# Antibody side chains against an Enterococcus DUF7448 protein

The target was a DUF7448 domain-containing protein from Enterococcus.

Target sequence: MWKDYVSLKELKKDLIFKKIVEWSESELILEDGTKLEVVCSEYDCCAYAGGEFKNVKLDAVITDIKIFDKGKRGYNGDGHTSYAEVVVYHNRNEIAKAKCTANDGNGGYYYSVCALKVKDKLCVVTDA

Starting antibody Fv, with heavy (H:) and light (L:) chains each numbered sequentially: VH: QVQLQQSGPELVKPGASVKMSCKASGYPFINLIIGWVKQRTGQGLEWIGEIDLDKGEAYYNEKFKDKATLTADKSSNTAYMQLSSLTSEDSAVYFCARIRGKVTGALDYWGQGTTVTVSS VL: DIELTQSPASLSASVGETVTITCRASGNIDKLLAWYQQKQGKSPQLLVYKTSDLADGVPSRFSGSGSGTQYSLKINSLQPEDFGSYYCQHVDDDGVITFGGGTKLEIK

Modelled complex:
Amino acid sequence: MWKDYVSLKELKKDLIFKKIVEWSESELILEDGTKLEVVCSEYDCCAYAGGEFKNVKLDAVITDIKIFDKGKRGYNGDGHTSYAEVVVYHNRNEIAKAKCTANDGNGGYYYSVCALKVKDKLCVVTDA
Amino acid sequence: QVQLQQSGPELVKPGASVKMSCKASGYPFINLIIGWVKQRTGQGLEWIGEIDLDKGEAYYNEKFKDKATLTADKSSNTAYMQLSSLTSEDSAVYFCARIRGKVTGALDYWGQGTTVTVSS
Amino acid sequence: DIELTQSPASLSASVGETVTITCRASGNIDKLLAWYQQKQGKSPQLLVYKTSDLADGVPSRFSGSGSGTQYSLKINSLQPEDFGSYYCQHVDDDGVITFGGGTKLEIK
């Protein structure tokens, strides 16, 4: 009921062995119409999360996806931003990357979650 | 600054009911979730349940399902807990706390507690 | 339901010492574990969430670790303000919160 997220392993099942045929900053579109989106899946008020794909290689088959933690920055009382990268691979070659962030808003009082979305499944990328 | 202000202490008789409040203040909240925790003197912490103030939806620990009723007033950012059919076992301090979203489930801001004393 | 067993139940230590408090879960909790400090007569305060992330304002002498069913809170170089009770906490997929039984840390 309360937990809305799946593992990256579970999310990958809908993506592996499919070609990327279109993309935008917020999404990859695969040959069967499946979308891989970067979304702000949770937030309160004045916090936000998200990410942007860049330099996507079209017609490349997805064989793996990894999420890399890139740390958290900020100061006590001012709030923090968490950073991560989502990297999409063909074999061992990077074919897409999204730089992702989540912040906890003014003073650190809020929260946000950056997630990958496929159909009705969400996988946490980073949160603050 | 986030602040959770709870209502004052209650001295009540067995069999009565009591309703306490937890008011959140600070920056504008739109997805506030308030949890409630019981602590008897010299004892540990027991989770009672939580309420989503935006949706008015409450979720309870099965142990407290027939004891506690959680409600909210979104316009004032206030959560309420009513305890019914009070016995000496209900004498405790009751804390409210903000739940920091679904991903962590951590209680990051706490009220000062409301002491309930059920006298015979 | 997941049960959390804290050990030790009580602990005496001197200022300057390093102590470790453990929390054992009855099943795998996927690192969704938090730690709280409670001083006598006060509300609990969040120290650590998601096993190892320090809450805002918590000194770096506190650290959390663990995986699977075994989790620890470590306090380096104890200060006078660190004495009190410590609780671990888990939340399951249904939003049910469970606390450990607590560890009382007293000055020797």

Every structure and binding outcome here came from computation, and none was measured.

## Round 1

The swaps were H:Phe29 to Val and L:Gly95 to Leu. The phenylalanine lay against target Tyr110, and the glycine grazed target Trp2. The predicted effect on binding was strongly detrimental, so the starting design remained the template, the best so far. The variant could not be placed reliably, but lost aromatic surface or crowding at the glycine might have been responsible.

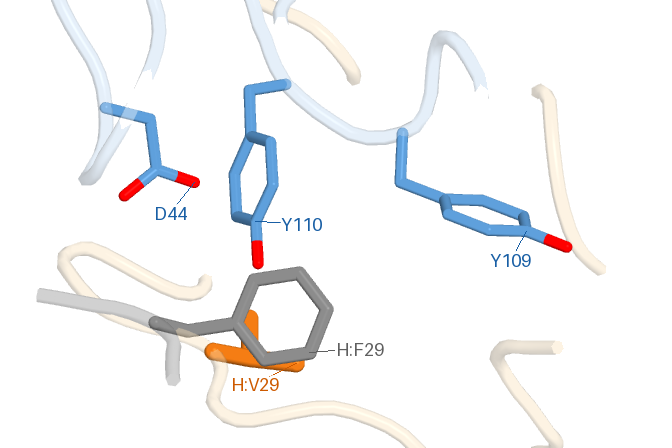
H:Phe29 to Val near target Asp44, Tyr109 and Tyr110, with the old side chain gray, the new one orange and target residues blue. Dashes in these pictures mark polar contacts in a single prediction; some don't hold up in repeat predictions, and the text doesn't count them.

## Round 2

This round changed H:Pro28 to Ile and H:Arg100 to Ser. The proline's backbone hydrogen-bonded to target Tyr110, while the arginine formed a salt bridge with target Asp104. The changes seemed to hurt predicted binding badly and were dropped. No dependable pose emerged. Serine, short and uncharged, could not have preserved the bridge, although losing proline's rigidity may also have mattered.

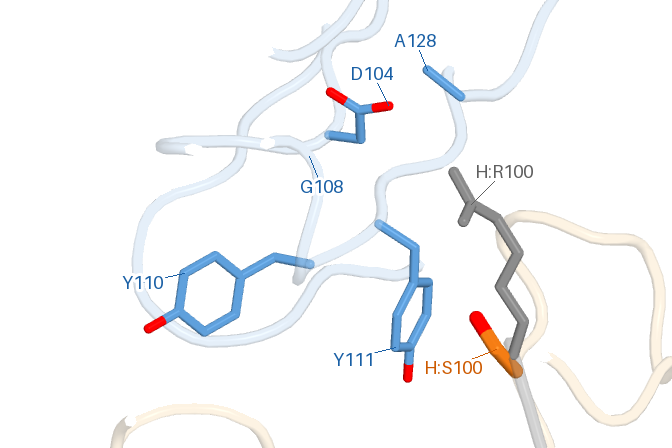
H:Arg100 to Ser, laid onto the template's pose, near target Asp104, Tyr110 and Tyr111.

## Round 3

Next came H:Tyr109 to Pro and L:Asp56 to Arg. The tyrosine brushed target Gly108 and Tyr109, and the aspartate brushed target Asn76 and His80. The pair probably impaired modelled binding, and the template stood. The new pose was uncertain, and such faint original contacts explained little.

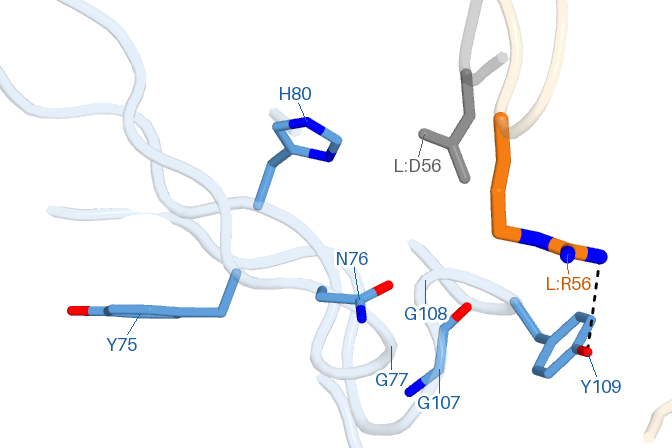
L:Asp56 to Arg near target Tyr75, Asn76 and His80.

## Round 4

The swaps were H:Ile30 to Asn and H:Ile99 to Leu. H:Ile30 rested against target Tyr43, Asp44 and Cys45, with a backbone hydrogen bond to Asp44, while H:Ile99 met target Trp2. Applied to the template, the pair disfavored predicted binding and was discarded. No trustworthy pose resulted, though either site may have depended on isoleucine's branched shape.

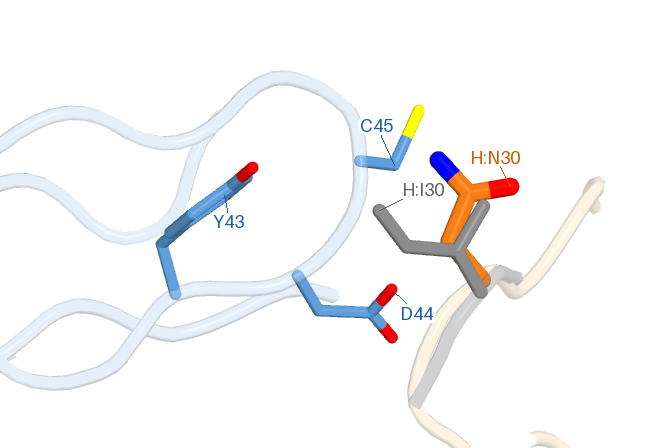
H:Ile30 to Asn near target Tyr43, Asp44 and Cys45.

## Round 5

Two light-chain loops changed, through L:Asp53 to Trp and L:Val91 to Leu. The aspartate hardly reached target Lys72, and the valine sat against target Trp2. The computed effect on binding was favorable, making this the new template.

L:Trp53 lay against target Lys72, His80 and Ala128, and L:Leu91 still met Trp2. Elsewhere, H:Tyr27 gained contacts with target Asp44 and Cys45, while L:Tyr49 lost a hydrogen bond to Lys72. The broad indole ring plausibly covered surface that aspartate could not, but leucine may have shared the credit.

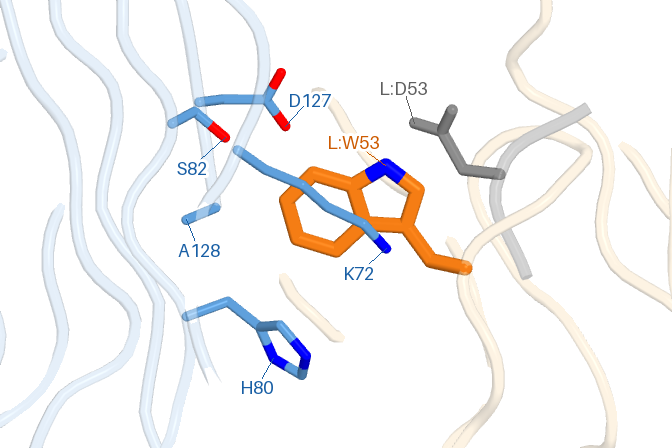
L:Asp53 to Trp near target Lys72, His80, Ser82 and Ala128.

## Round 6

This round tried H:Tyr109 to Ile and L:Lys50 to Val. The tyrosine skimmed target Tyr109, while the lysine held target Asp127 through a salt bridge and a hydrogen bond to its backbone. The changes seemed to hurt modelled binding severely, and neither was kept. The pose was unresolved, but valine's side chain could have supplied neither of lysine's interactions, a plausible cost.

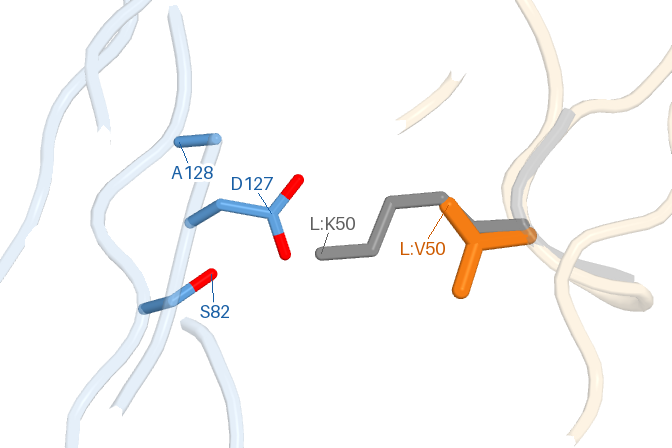
L:Lys50 to Val, laid onto the template's pose, near target Ser82, Asp127 and Ala128.

## Round 7

The swaps were H:Phe29 to His and L:Gly95 to Glu. In this template the old residues only grazed target Asp44 and Trp2, respectively. The pair probably impaired predicted binding greatly and was set aside. No reliable placement was found. Taken with round 1, this suggested that one or both positions supported loop shape, perhaps through phenylalanine's bulk or glycine's flexibility.

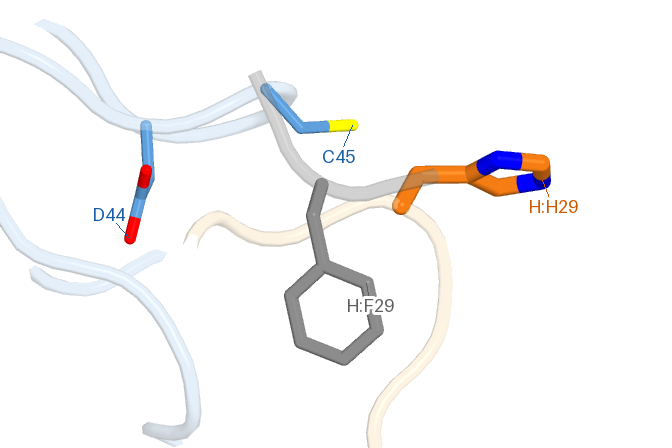
H:Phe29 to His near target Asp44 and Cys45.

## Round 8

Next were H:Glu50 to Trp and H:Arg100 to Lys. The glutamate touched target Trp2. The arginine bridged to target Asp104 and hydrogen-bonded to the backbone of target Gly108 and Tyr110. Applied to the template, the pair favored computed binding, and both swaps were carried forward.

H:Trp50 met Trp2, and H:Lys100 kept the salt bridge while nestling against Asp104. Backbone hydrogen bonds appeared from H:Lys102, H:Val103 and H:Thr104 to target Trp2, Lys3 and Asp127, respectively, although H:Tyr27 lost its round 5 gains. An aromatic partner for Trp2 and a better-seated third heavy loop may both have helped.

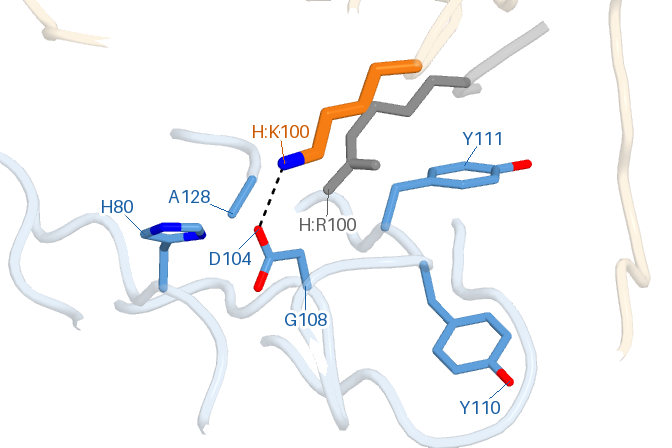
H:Arg100 to Lys near target Asp104, Gly108 and Tyr110.

## Round 9

This round combined H:Ile99 to Leu with L:Leu54 to Gln. The isoleucine leaned on target Trp2, and L:Leu54 made a backbone hydrogen bond to target Lys72. The predicted effect on binding was strongly detrimental, leaving the template unchanged.

H:Leu99 still met Trp2, but L:Gln54 scarcely reached Lys72, and the heavy loop's backbone bonds to target Trp2 and Lys3 disappeared. Leucine at H:99 had now featured in two setbacks, hinting that it shifted the loop, though it was never tested alone.

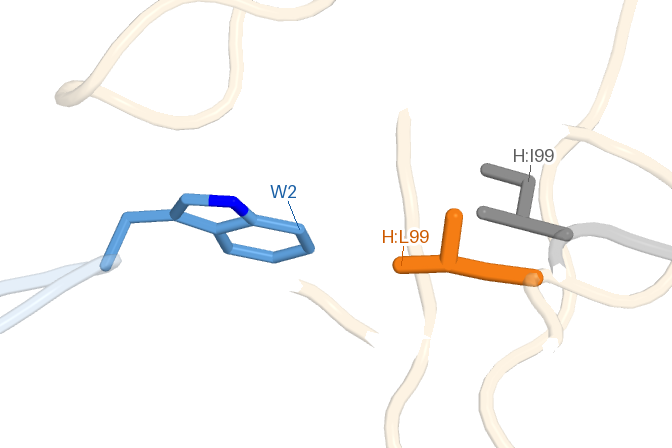
H:Ile99 to Leu beside target Trp2.

## Round 10

The swaps were H:Ile30 to Leu and H:Arg98 to Asn. The isoleucine contacted target Asp44, and the arginine hydrogen-bonded to the backbone of target Tyr109. The changes seemed to hurt predicted binding greatly and were rejected. The model offered no dependable pose. Asparagine may have lacked arginine's reach, or H:30 may have needed isoleucine's particular shape.

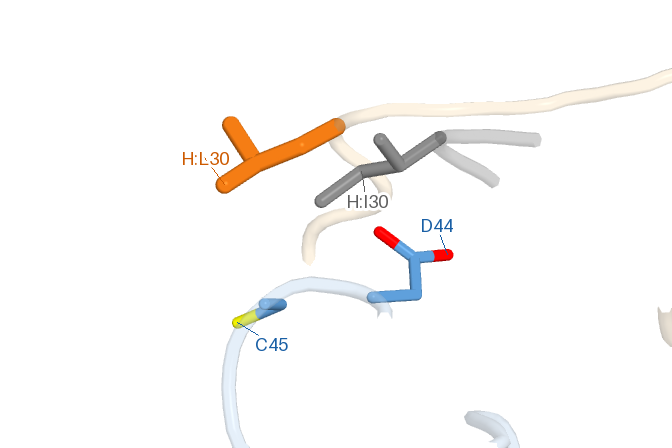
H:Ile30 to Leu near target Asp44 and Cys45.

## Round 11

Here the swaps were H:Ile33 to Val and L:Leu91 to Met, both at residues lying against target Trp2. Together they probably impaired modelled binding, so the template stayed.

Both replacements still touched Trp2, and H:Lys102 gained a salt bridge to target Asp4, among other new contacts. However, the backbone bonds to target Trp2 and Lys3 were lost. Smaller valine or more flexible methionine may have altered how Trp2 was seated.

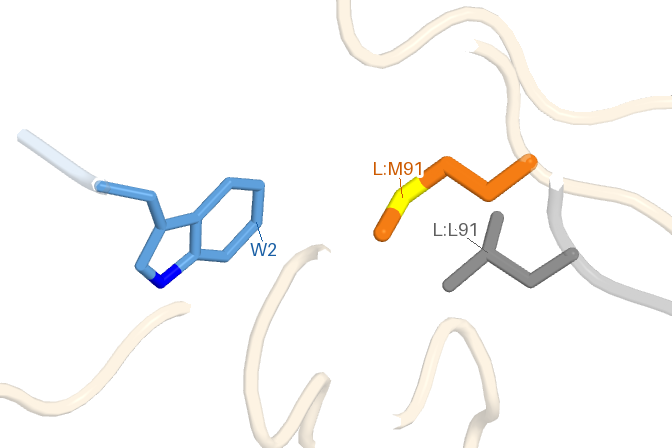
L:Leu91 to Met beside target Trp2.

## Round 12

Two neighbors changed, H:Val103 to Phe and H:Thr104 to Leu. The valine touched target Val113, Val124 and Asp127 and bonded through its backbone to target Lys3. The threonine hydrogen-bonded to Asp127 through both backbone and side chain. Applied to the template, the pair strongly disfavored predicted binding and was not retained.

H:Phe103 kept the nonpolar contacts and added target Tyr5, but lost the Lys3 bond. H:Leu104, lacking a hydroxyl, merely rested against target Ala128. The bonds from H:Lys102 to target Trp2 and from L:Lys50 to the Asp127 backbone also vanished. Added bulk apparently could not repay the lost hydrogen bonds.

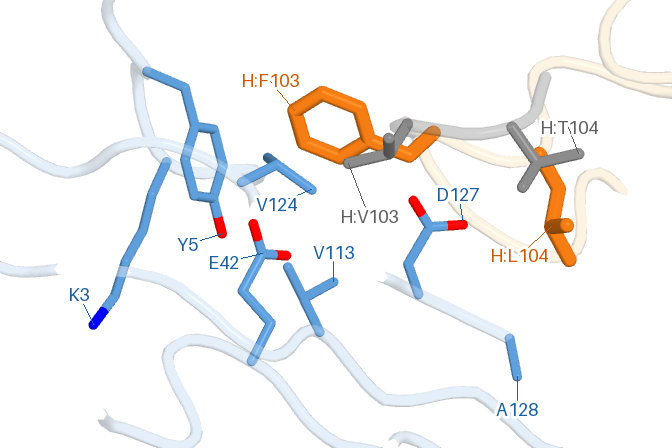
H:Val103 to Phe and H:Thr104 to Leu near target Lys3, Tyr5, Val113, Val124 and Asp127.

## Round 13

The swaps were H:Tyr59 to Phe and H:Lys100 to Asp. The tyrosine brushed target Met1, and the lysine formed the salt bridge with target Asp104. The computed effect on binding was severely detrimental, and the template was kept. The pose was indeterminate, but aspartate would likely have repelled Asp104. Together with the serine and lysine variants, this pointed to a need for positive charge at H:100.

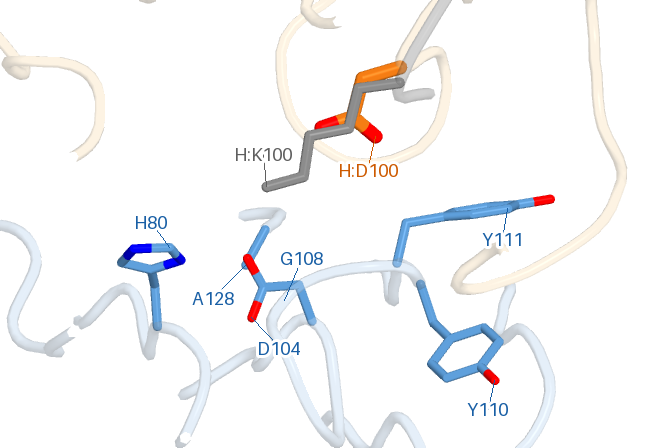
H:Lys100 to Asp, laid onto the template's pose, near target Asp104, Tyr110 and Tyr111.

## Round 14

This round paired H:Asp54 to Asn with the framework swap L:Tyr49 to Val. The aspartate had no steady target contact, while the tyrosine hydrogen-bonded to target Lys72 in this template. The changes seemed to help predicted binding, and the variant became the template. Neither new residue touched the target consistently, so contacts did not explain the gain. The tyrosine's bond was apparently dispensable.

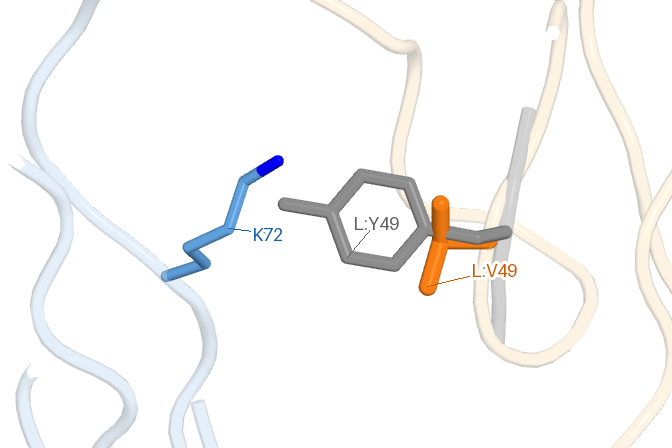
L:Tyr49 to Val near target Lys72.

## Round 15

The swaps were H:Arg98 to Pro and L:Asp92 to Glu. The arginine bonded to the backbone of target Tyr109, and the aspartate lightly touched target Trp2 and Lys3. The pair probably impaired computed binding severely and was dropped. No credible pose was obtained. Proline, like asparagine earlier, lacked arginine's long hydrogen-bond donor, a plausible shared cause.

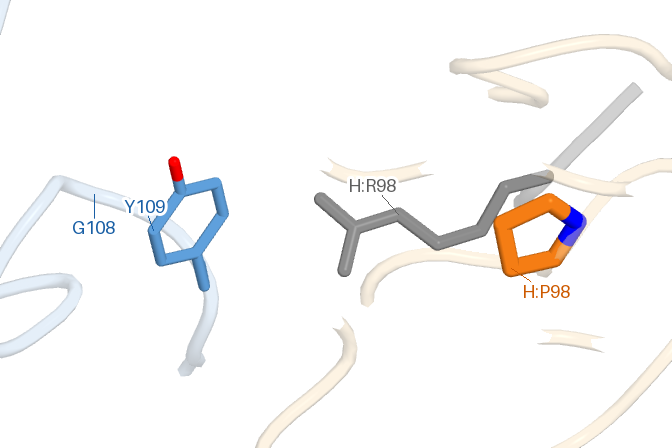
H:Arg98 to Pro near target Gly108 and Tyr109.

## What the predictions favored

The best design came from round 14 and carried H:Trp50, H:Asn54, H:Lys100, L:Val49, L:Trp53 and L:Leu91. Its predicted binding was far better than the start's, and its interface was modelled with moderate confidence.

Final sequence: VH: QVQLQQSGPELVKPGASVKMSCKASGYPFINLIIGWVKQRTGQGLEWIGWIDLNKGEAYYNEKFKDKATLTADKSSNTAYMQLSSLTSEDSAVYFCARIKGKVTGALDYWGQGTTVTVSS VL: DIELTQSPASLSASVGETVTITCRASGNIDKLLAWYQQKQGKSPQLLVVKTSWLADGVPSRFSGSGSGTQYSLKINSLQPEDFGSYYCQHLDDDGVITFGGGTKLEIK

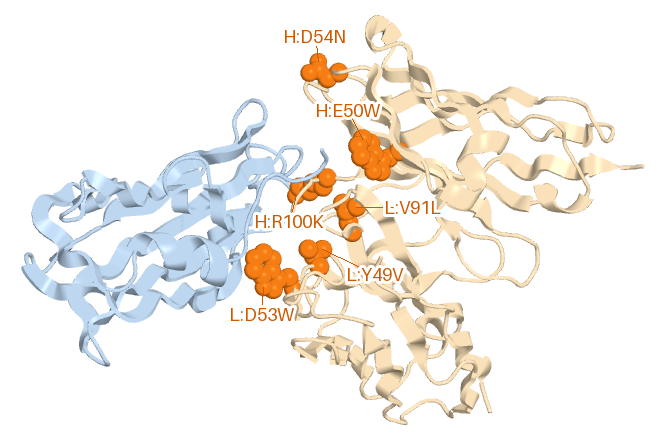
The whole final complex, with the target pale blue, the binder pale orange and side chains differing from the start as orange spheres.

Because swaps came in pairs, preferences at single positions remained inferences. The predictions favored surrounding target Trp2 with nonpolar side chains at H:Ile33, H:Trp50 and L:Leu91, and offering a broad aromatic, L:Trp53, to target Lys72 and Ser82. They favored positive charges at H:100 and L:50, facing target Asp104 and Asp127, and a long donor, H:Arg98, for the backbone of target Tyr109.

In the third heavy loop, compact H:Val103 suited the patch of target Tyr5, Val113 and Val124, and the hydroxyl of H:Thr104 suited Asp127. Further support came from H:Tyr27 against target Tyr109 and Tyr110, H:Ile30 against target Cys45, and L:Asp93 bridging to target Lys3.

The changes to avoid were those that removed or reversed the two positive charges, shortened H:Arg98, enlarged H:Val103 and H:Thr104 together, or replaced H:Phe29 and L:Gly95 together. Even conservative swaps around target Trp2 called for caution, since every variant that lost the backbone bonds to Trp2 and Lys3 was predicted to bind less well.